The starting design was an antibody Fv that sat against glutaredoxin 1 from Pseudomonadota, covering a loop near the target's N-terminus and the beginning of the helix that follows.

Target sequence: MITVYTKDFCPFCVQAKKQLDTMGFEYKEINIEADAKTRNWLIEQGHRTMPQIYHNGKLLVEGGAQGLAKLTEDEIRTLTGEFDFDISMKL

Starting design: VH: QVQLQESGGDLVKPGGSLRLSCAASGFSISDYGMNWVRQAPGKGLEWLSSIIIIFNMINYADSVKGRFTISRDNAKNSLYLQMNSLRAEDTAVYYCARAELTEDGVLVIDYWGQGTLVTVSS VL: QSALTQPPSASGSPGQSVTISCTGTSSDVEKLRYVSWYQQHPGKAPKLMIYEVSKRPSGVPDRFSGSKSGNTASLTVSGLQAEDEADYFCSSLATATTFVFGGGTKLTVL

Predicted complex (target, then binder):
């Protein structure tokens, strides 16, 4: 399950969700404005900006929405395990 | 220095068309949110439209949707507003305005042009 | 269209403080989260004075301050000077990428 961590009034969050919607990926959105525990957890992971995109509790891509924008649909499928590849082989 | 210069304001009849231009200097419009905002005589400001190139986003206020079209030419560093089916209530000074992302990742309009007057009258 | 309500006028004497309010409806509380204030002298472009409720851009005097309480944002101008006489507009994000403005307040320095 892809999780997109968002905040209110975030143009990059809108961009990331639009990309995943257009490519046909399902995702869970967690808005940190109402979830202090999740916000603190993201800070502990070293994150200071939104969005952050995770898959099954692990960071899917560095660089948030801009990093996600560099990925093709097939690259995202590879990273989420929809192809039978080791995630470390993301060339 | 950031500068924005609007042009193309004129007197037009209801139902007419007009195209506004905004020449930008001191920054690349490709890196910012570019906006049109108008101010009717003696009234407040009304946001009309934005184009935000890096997000591939164009937005319109309901009052102008379907009649106005925002566009840009990156090579000329210029923003445009095509206005069709003009009405008397479109009479206003039209401003070009730049929006930047703050450190918190939200948009703020930080620079404005001097405006160009559009008058729609019989 | 104004989703933000401002008093049409405000006044004060030189050296005094004046506060200009900007109020949304209860359904518009999110629209007040990132409030900006603009000063507009007659015949001039608006100038950004305050953003994100209380932050001042470089070059704006610290006698201009912003705050928010509940559904109301405020611009306070302390130590009023003659050049502070202008129209003041509040603005907020309506969405991540769209804006709304208040109707404006004409500040007179008596």
């Amino acid at each position: 399950m892809i999780t997109v961590y968002t905040k209110d009034f975030c143009p990059f969050c809108v961009q990331a969700k639009k990309q995943l919607d257009t490519m046909g990926f399902e995702y869970k959105e967690i808005n940190i404005e109402a979830d202090a525990k999740t916000r603190n957890w993201l800070i502990e992971q070293g994150h200071r900006t939104m969005p952050q995109i995770y898959h099954n509790g692990k960071l899917l891509v560095e660089g948030g929405a801009q990093g996600l924008a560099k990925l093709t649909e097939d690259e995202i499928r590879t990273l989420t395990g929809e192809f039978d590849f080791d995630i470390s082989m993301k060339l | 220095q950031v500068q924005l210069q609007e042009s193309g304001g004129d007197l037009v009849k209801p139902g007419g068309s007009l195209r506004l231009s905004c020449a930008a200097s001191g920054f690349s419009i490709s890196d910012y949110g570019m906006n049109w905002v108008r101010q009717a005589p003696g009234k407040g400001l009304e946001w009309l439209s934005s184009i935000i190139i890096i997000f591939n986003m164009i937005n319109y206020a309901d009052s102008v949707k379907g009649r106005f079209t925002i566009s840009r030419d990156n090579a000329k560093n210029s923003l445009y507003l095509q206005m069709n089916s003009l009405r008397a209530e479109d009479t206003a000074v039209y401003y070009c305005a730049r929006a930047e992302l703050t450190e918190d990742g939200v948009l703020v309009i930080d620079y404005w042009g001097q405006g160009t007057l559009v008058t729609v009258s019989s | 269209q104004s989703a933000l309500t401002q008093p049409p006028s405000a006044s004060g004497s030189p050296g005094q403080s004046v506060t200009i309010s900007c109020t949304g409806t209860s359904s518009d509380v999110e629209k007040l989260r990132y409030v900006s204030w603009y000063q507009q002298h007659p015949g001039k472009a608006p100038k950004l004075m305050i953003y994100e409720v209380s932050k001042r851009p470089s070059g704006v005097p610290d006698r201009f301050s912003g705050s928010k309480s509940g559904n109301t944002a405020s611009l306070t101008v302390s130590g009023l000077q003659a050049e502070d006489e202008a129209d003041y507009f509040c603005s907020s994000l309506a969405t991540a990428t769209t804006f709304v403005f208040g109707g404006g307040t004409k500040l007179t320095v008596l």

All structures and outcomes described here were predicted by computation, and none was checked in the laboratory. Binder residues are labelled heavy or light and numbered sequentially along each chain, without an antibody numbering scheme.

The light chain gathered around target F9, meeting it with E30, Y34, L93 and A96. Target P11 lay between the chains, against heavy F55, L101 and L107 and light A96 and T97. The heavy chain also covered target F12, V14 and Q15 along the helix. Polar contacts came from heavy D104, through a backbone hydrogen bond to target K7, and from light R33, through a salt bridge with target E33.

Trial 1 made the change light T95->E in CDR-L3, where the threonine only grazed target F9. The variant ranked far lower than the starting design. It could not be placed on the target with confidence, so its contacts were unknown. Possibly a negative charge was poorly tolerated beside the aromatic ring, or the loop depended on threonine for its shape.

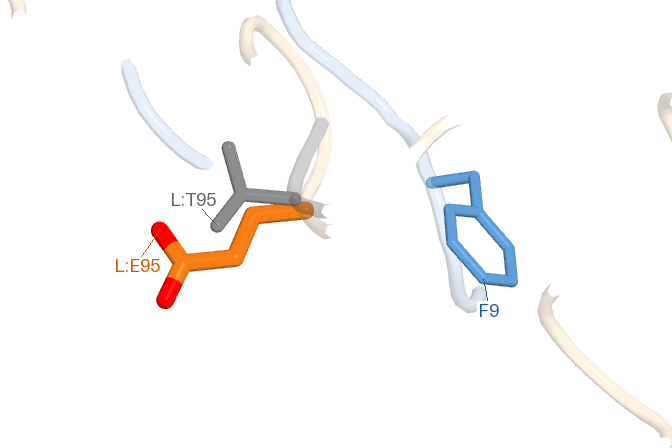
Light T95->E beside target F9, with the old side chain in gray, the new one in orange and the target in blue. Throughout, dashed lines are the polar contacts of just the one model drawn; some don't hold up in repeat predictions, and the text doesn't count them.

In trial 2, light Y34->R replaced a CDR-L1 tyrosine that rested against target F9. The change was predicted to diminish binding. Arginine still lay against F9, which suggests that the quality of the contact mattered: a flexible, charged side chain probably matched the phenyl ring less well than another aromatic ring did.

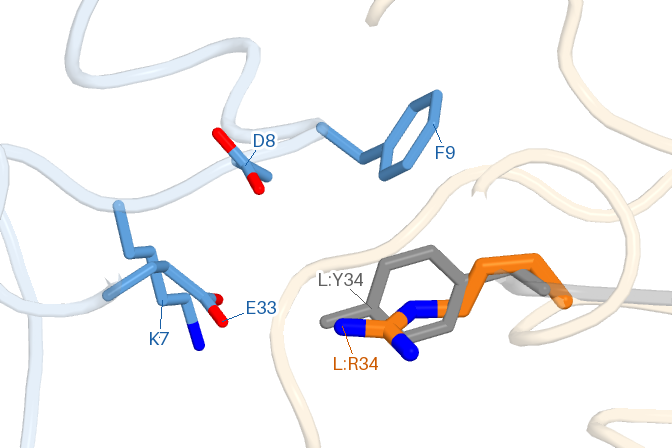
Light Y34->R with target K7, D8, F9 and E33.

Trial 3 introduced light T97->I at a CDR-L3 position in contact with target P11. The ranking hardly moved, and the starting design remained the incumbent. Isoleucine met the same proline, and its extra nonpolar surface apparently found little more to cover.

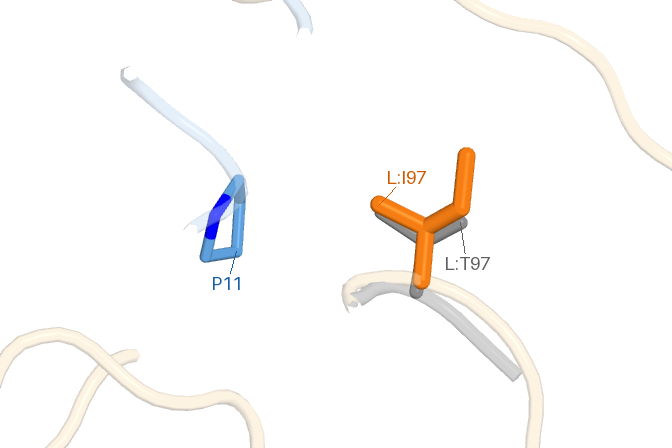
Light T97->I next to target P11.

Trial 4 combined heavy L107->Y in CDR-H3 with light A96->F in CDR-L3. The leucine had touched target P11, and the alanine had fitted against target F9, C10 and P11. Together the changes were predicted to destabilize the complex severely, and no reliable binding arrangement emerged. Two aromatic rings may have overfilled the space around the proline, though neither change could be blamed individually.

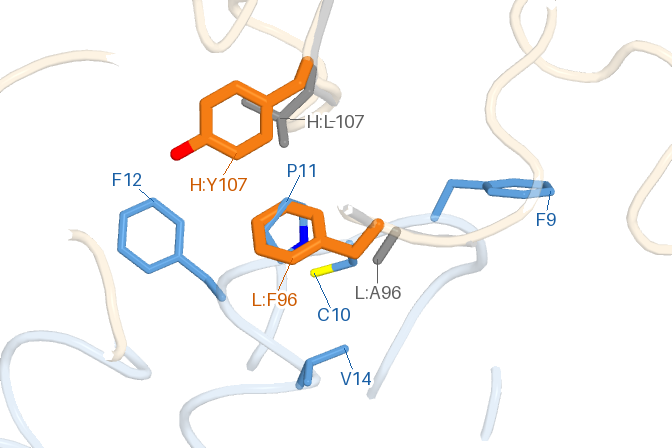
Light A96->F and heavy L107->Y, laid onto the earlier design's pose, with target F9, C10, P11, F12 and V14.

Trial 5 paired heavy F55->L in CDR-H2 with light E30->R in CDR-L1. The phenylalanine had covered target P11, F12 and Q15, while the glutamate had leaned on target F9. This variant was predicted to bind more tightly and became the incumbent. Leucine kept all three partners with less bulk, and arginine brushed target D8 and F9. An aliphatic side chain may have fitted the helix better, and reversing a negative charge near D8 may have relieved repulsion, but the two contributions were not separated.

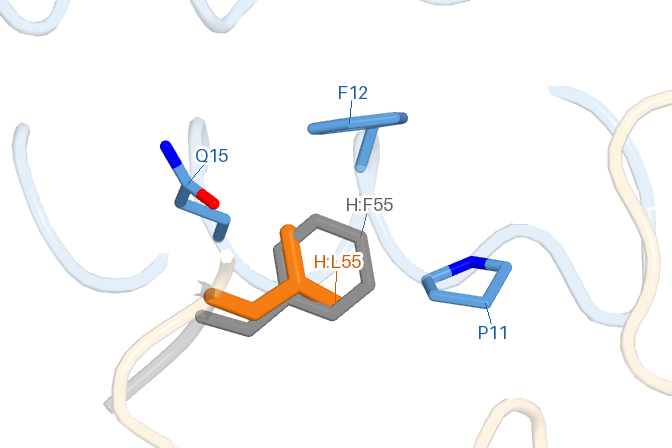
Heavy F55->L against target P11, F12 and Q15.

Trial 6 made the change light V53->A in CDR-L2, at a residue with no persistent contact with the target. Predicted binding was essentially unchanged, and the change was not kept. Alanine likewise stayed clear of the target. Light R30 settled more closely against target D8 in this variant, without an evident benefit.

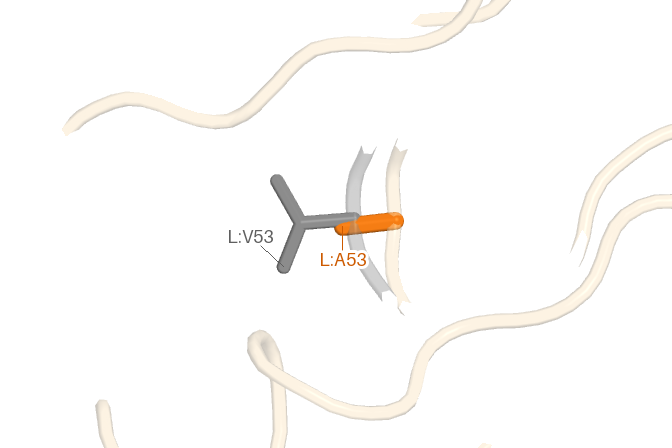
Light V53->A, with no target residue near enough to be drawn.

In trial 7, heavy D104->Q in CDR-H3 accompanied light R30->W. The aspartate had made the backbone hydrogen bond to target K7, and the arginine had lightly touched target D8 and F9. The pair ranked about level with the incumbent, which stayed. Glutamine preserved the hydrogen bond, as might be expected of a main-chain interaction, while tryptophan made no lasting contact. Unless the two effects cancelled, the arginine's slight contacts were contributing little at this stage.

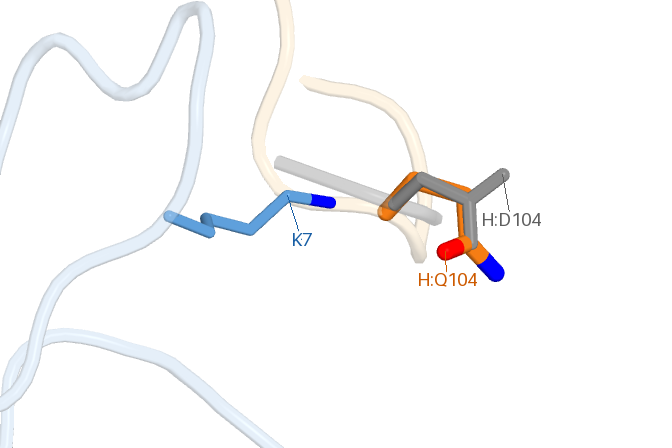
Heavy D104->Q beside target K7.

Trial 8 changed the leucine lying against target P11, through heavy L107->R. The result ranked far below the incumbent, and its position on the target was uncertain. A likely explanation is that a long, charged side chain was ill suited to the nonpolar face of proline, where it would lose water without gaining a partner for its charge.

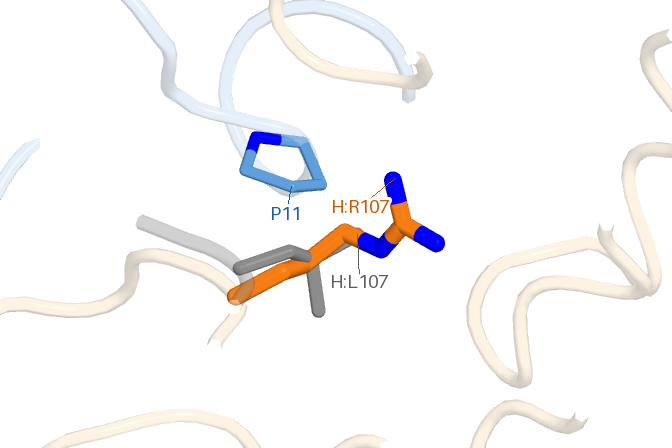
Heavy L107->R near target P11.

Trial 9 applied heavy D104->N alone to the residue hydrogen-bonded to target K7. It was predicted neither to boost nor to diminish binding appreciably, and aspartate was retained. The backbone bond survived again. Together with the glutamine variant, this suggested that the position had little need of a negative charge.

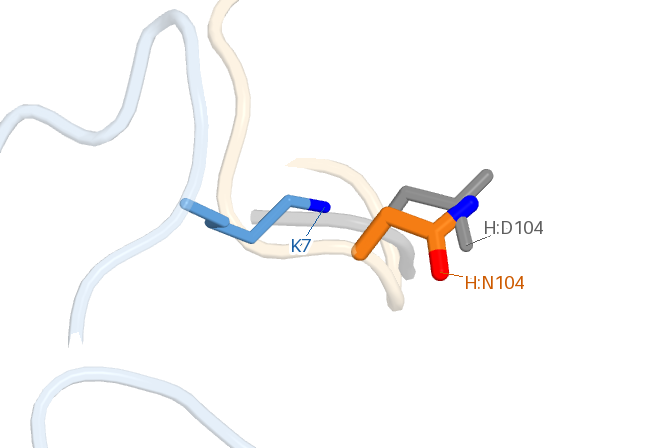
Heavy D104->N beside target K7.

In trial 10, light K31->R exchanged one basic residue for another in CDR-L1, where the lysine had skimmed target F9. The variant ranked higher and took over as the incumbent. Arginine had no steady partner on the target, so its own contacts did not explain the gain. An indirect effect on the loop was possible.

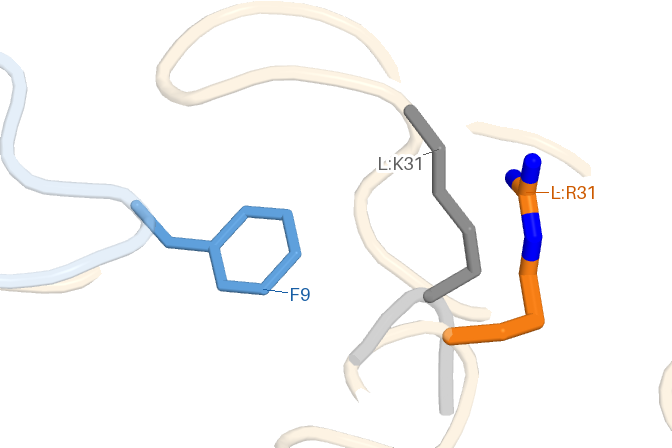
Light K31->R with target F9.

Trial 11 joined heavy N56->L in CDR-H2 to light R30->H. The asparagine had only just reached target K18, whereas the arginine, in the new incumbent, formed a salt bridge with target D8 and lay against target F9. The double variant was predicted to bind more weakly. Leucine stayed marginally in touch with K18, and histidine kept the F9 contact without the salt bridge. Since histidine is shorter and mostly uncharged, loss of the ion pair was a plausible cause, although the heavy-chain change may have contributed.

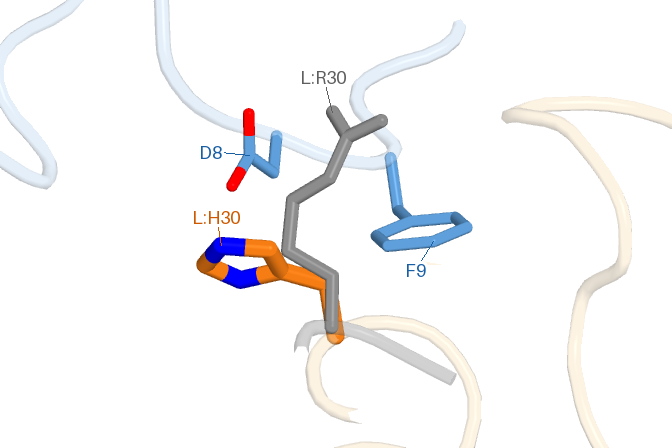
Light R30->H with target D8 and F9.

Trial 12 combined heavy L55->S with light R30->N, replacing the leucine on target P11, F12 and Q15 and the arginine on target D8 and F9. These changes were predicted to destabilize the complex. Serine retained only Q15, asparagine retained only F9, and a hydrogen bond that the incumbent made between light Y34 and target K7 disappeared. Nonpolar coverage of the helix and the salt bridge were lost together, and either could account for the decline.

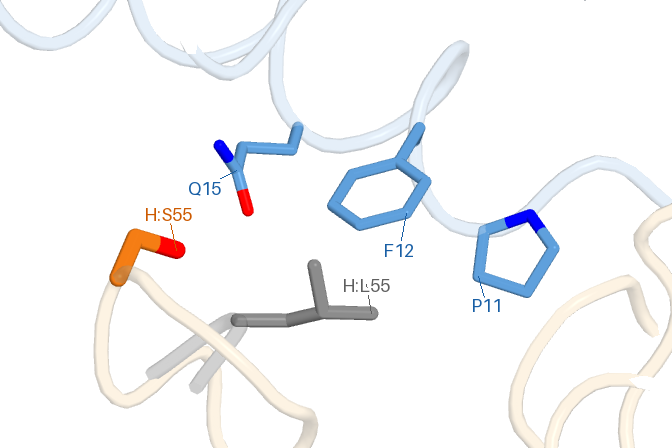
Heavy L55->S with target P11, F12 and Q15.

Trial 13 brought together heavy L55->I and light L93->P. The heavy-chain leucine had covered target P11, F12 and Q15, and the light-chain leucine, in CDR-L3, had met target F9. The combination was predicted to boost binding, and both changes passed into the incumbent. Each new residue kept its predecessor's partners. Elsewhere, light R31 came to rest on F9, while light R33 lost a salt bridge with target D8 and light T97 loosened its contact with P11. Branched isoleucine and cyclic proline both restrict local motion and may have held their loops in a suitable shape, but neither was tried alone.

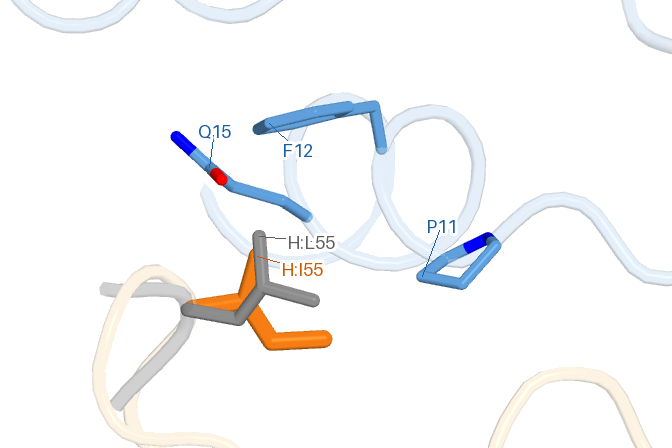
Heavy L55->I against target P11, F12 and Q15.

In trial 14, light T97->Y replaced a threonine that now only grazed target P11. The variant ranked lower than the incumbent. Tyrosine reached target V14, but heavy M57 lost its contact with that valine, and heavy I55 came away from target F12. The large ring seemed to gain its contact at the heavy chain's expense.

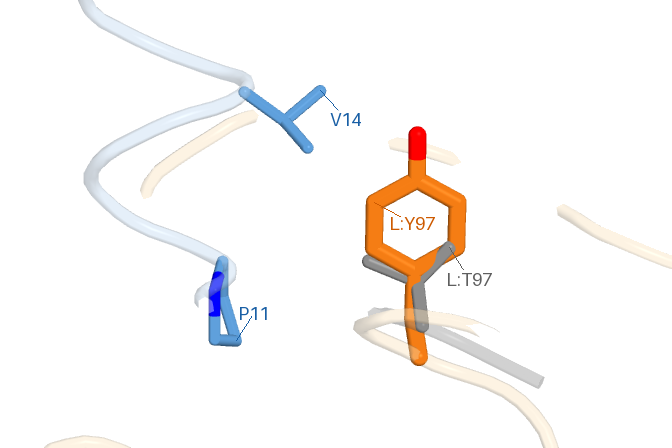
Light T97->Y with target P11 and V14.

Trial 15 made the change heavy G105->D in CDR-H3, where glycine had lain just within reach of target F9, C10 and P11. Weaker binding was predicted. Aspartate met target F12, while heavy V106 lost its contact with F9 and light Y34 lost its hydrogen bond to target K7. Adding a charged side chain where there had been none probably shifted the loop and disturbed its neighbours.

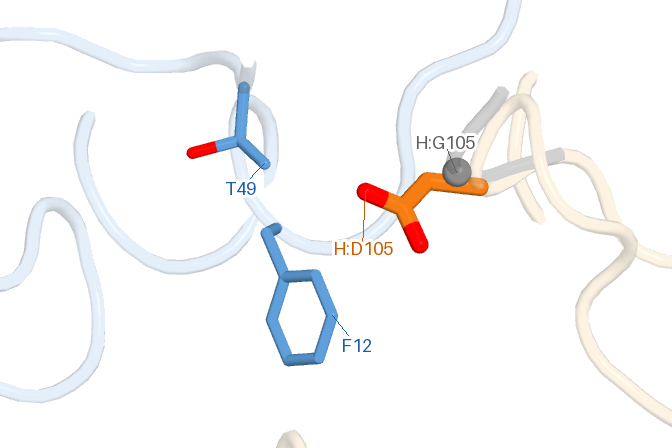
Heavy G105->D with target F12 and T49.

Trial 16 coupled heavy L107->M with light T97->Q. Both original residues had touched target P11, the leucine closely and the threonine faintly. The pair ranked lower and was not kept. Methionine maintained the proline contact, while glutamine brushed target V14 instead. Longer, more flexible side chains may have fitted less neatly, but the contacts did not reveal which change was responsible.

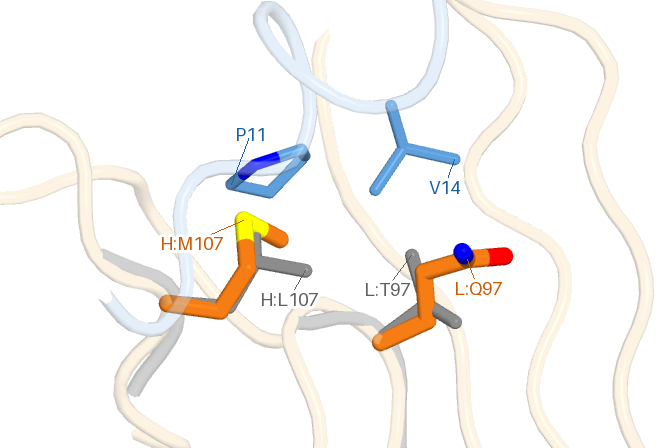
Heavy L107->M and light T97->Q with target P11 and V14.

The best design overall was the one from trial 13, which ranked far higher than the start and had a confidently predicted interface. It carried heavy F55->I, reached by way of leucine, together with light E30->R, K31->R and L93->P.

Final design: VH: QVQLQESGGDLVKPGGSLRLSCAASGFSISDYGMNWVRQAPGKGLEWLSSIIIIINMINYADSVKGRFTISRDNAKNSLYLQMNSLRAEDTAVYYCARAELTEDGVLVIDYWGQGTLVTVSS VL: QSALTQPPSASGSPGQSVTISCTGTSSDVRRLRYVSWYQQHPGKAPKLMIYEVSKRPSGVPDRFSGSKSGNTASLTVSGLQAEDEADYFCSSPATATTFVFGGGTKLTVL

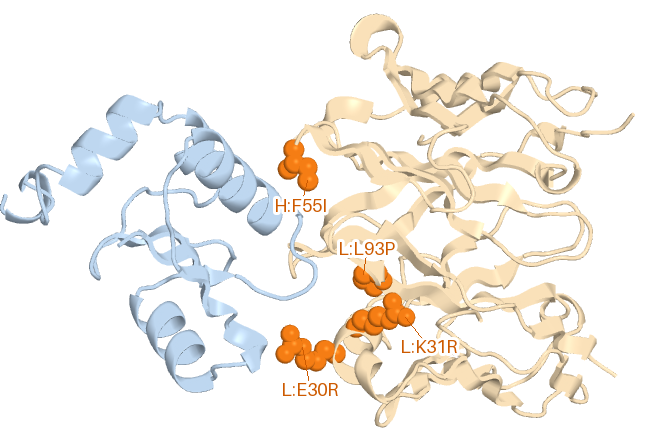
The whole final complex, with the target in pale blue, the binder in pale orange and the side chains that differ from the start as orange spheres.

Taken together, the predictions favored a close, largely nonpolar fit around target F9, P11 and F12. On the helix, this meant aliphatic side chains at heavy 55 and 107, supported by heavy I54, M57 and L101. Around target F9, it meant an aromatic residue at light 34, alongside heavy V106 and compact residues at light 93 and 96. At the rim, the preferred design matched target D8 and E33 with arginines at light 30 and 33, and arginine also outranked lysine at light 31. Heavy 104 was permissive, keeping its backbone bond to target K7 as aspartate, asparagine or glutamine.

The predictions disfavored new charges near the nonpolar centre, namely arginine at heavy 107 or light 34 and acids at light 95 or heavy 105, as well as a large ring at light 97. With less certainty, because the changes came in pairs, they also argued against aromatic bulk at heavy 107 and light 96, a small polar residue at heavy 55, and giving up the salt bridge from light 30 once it had formed.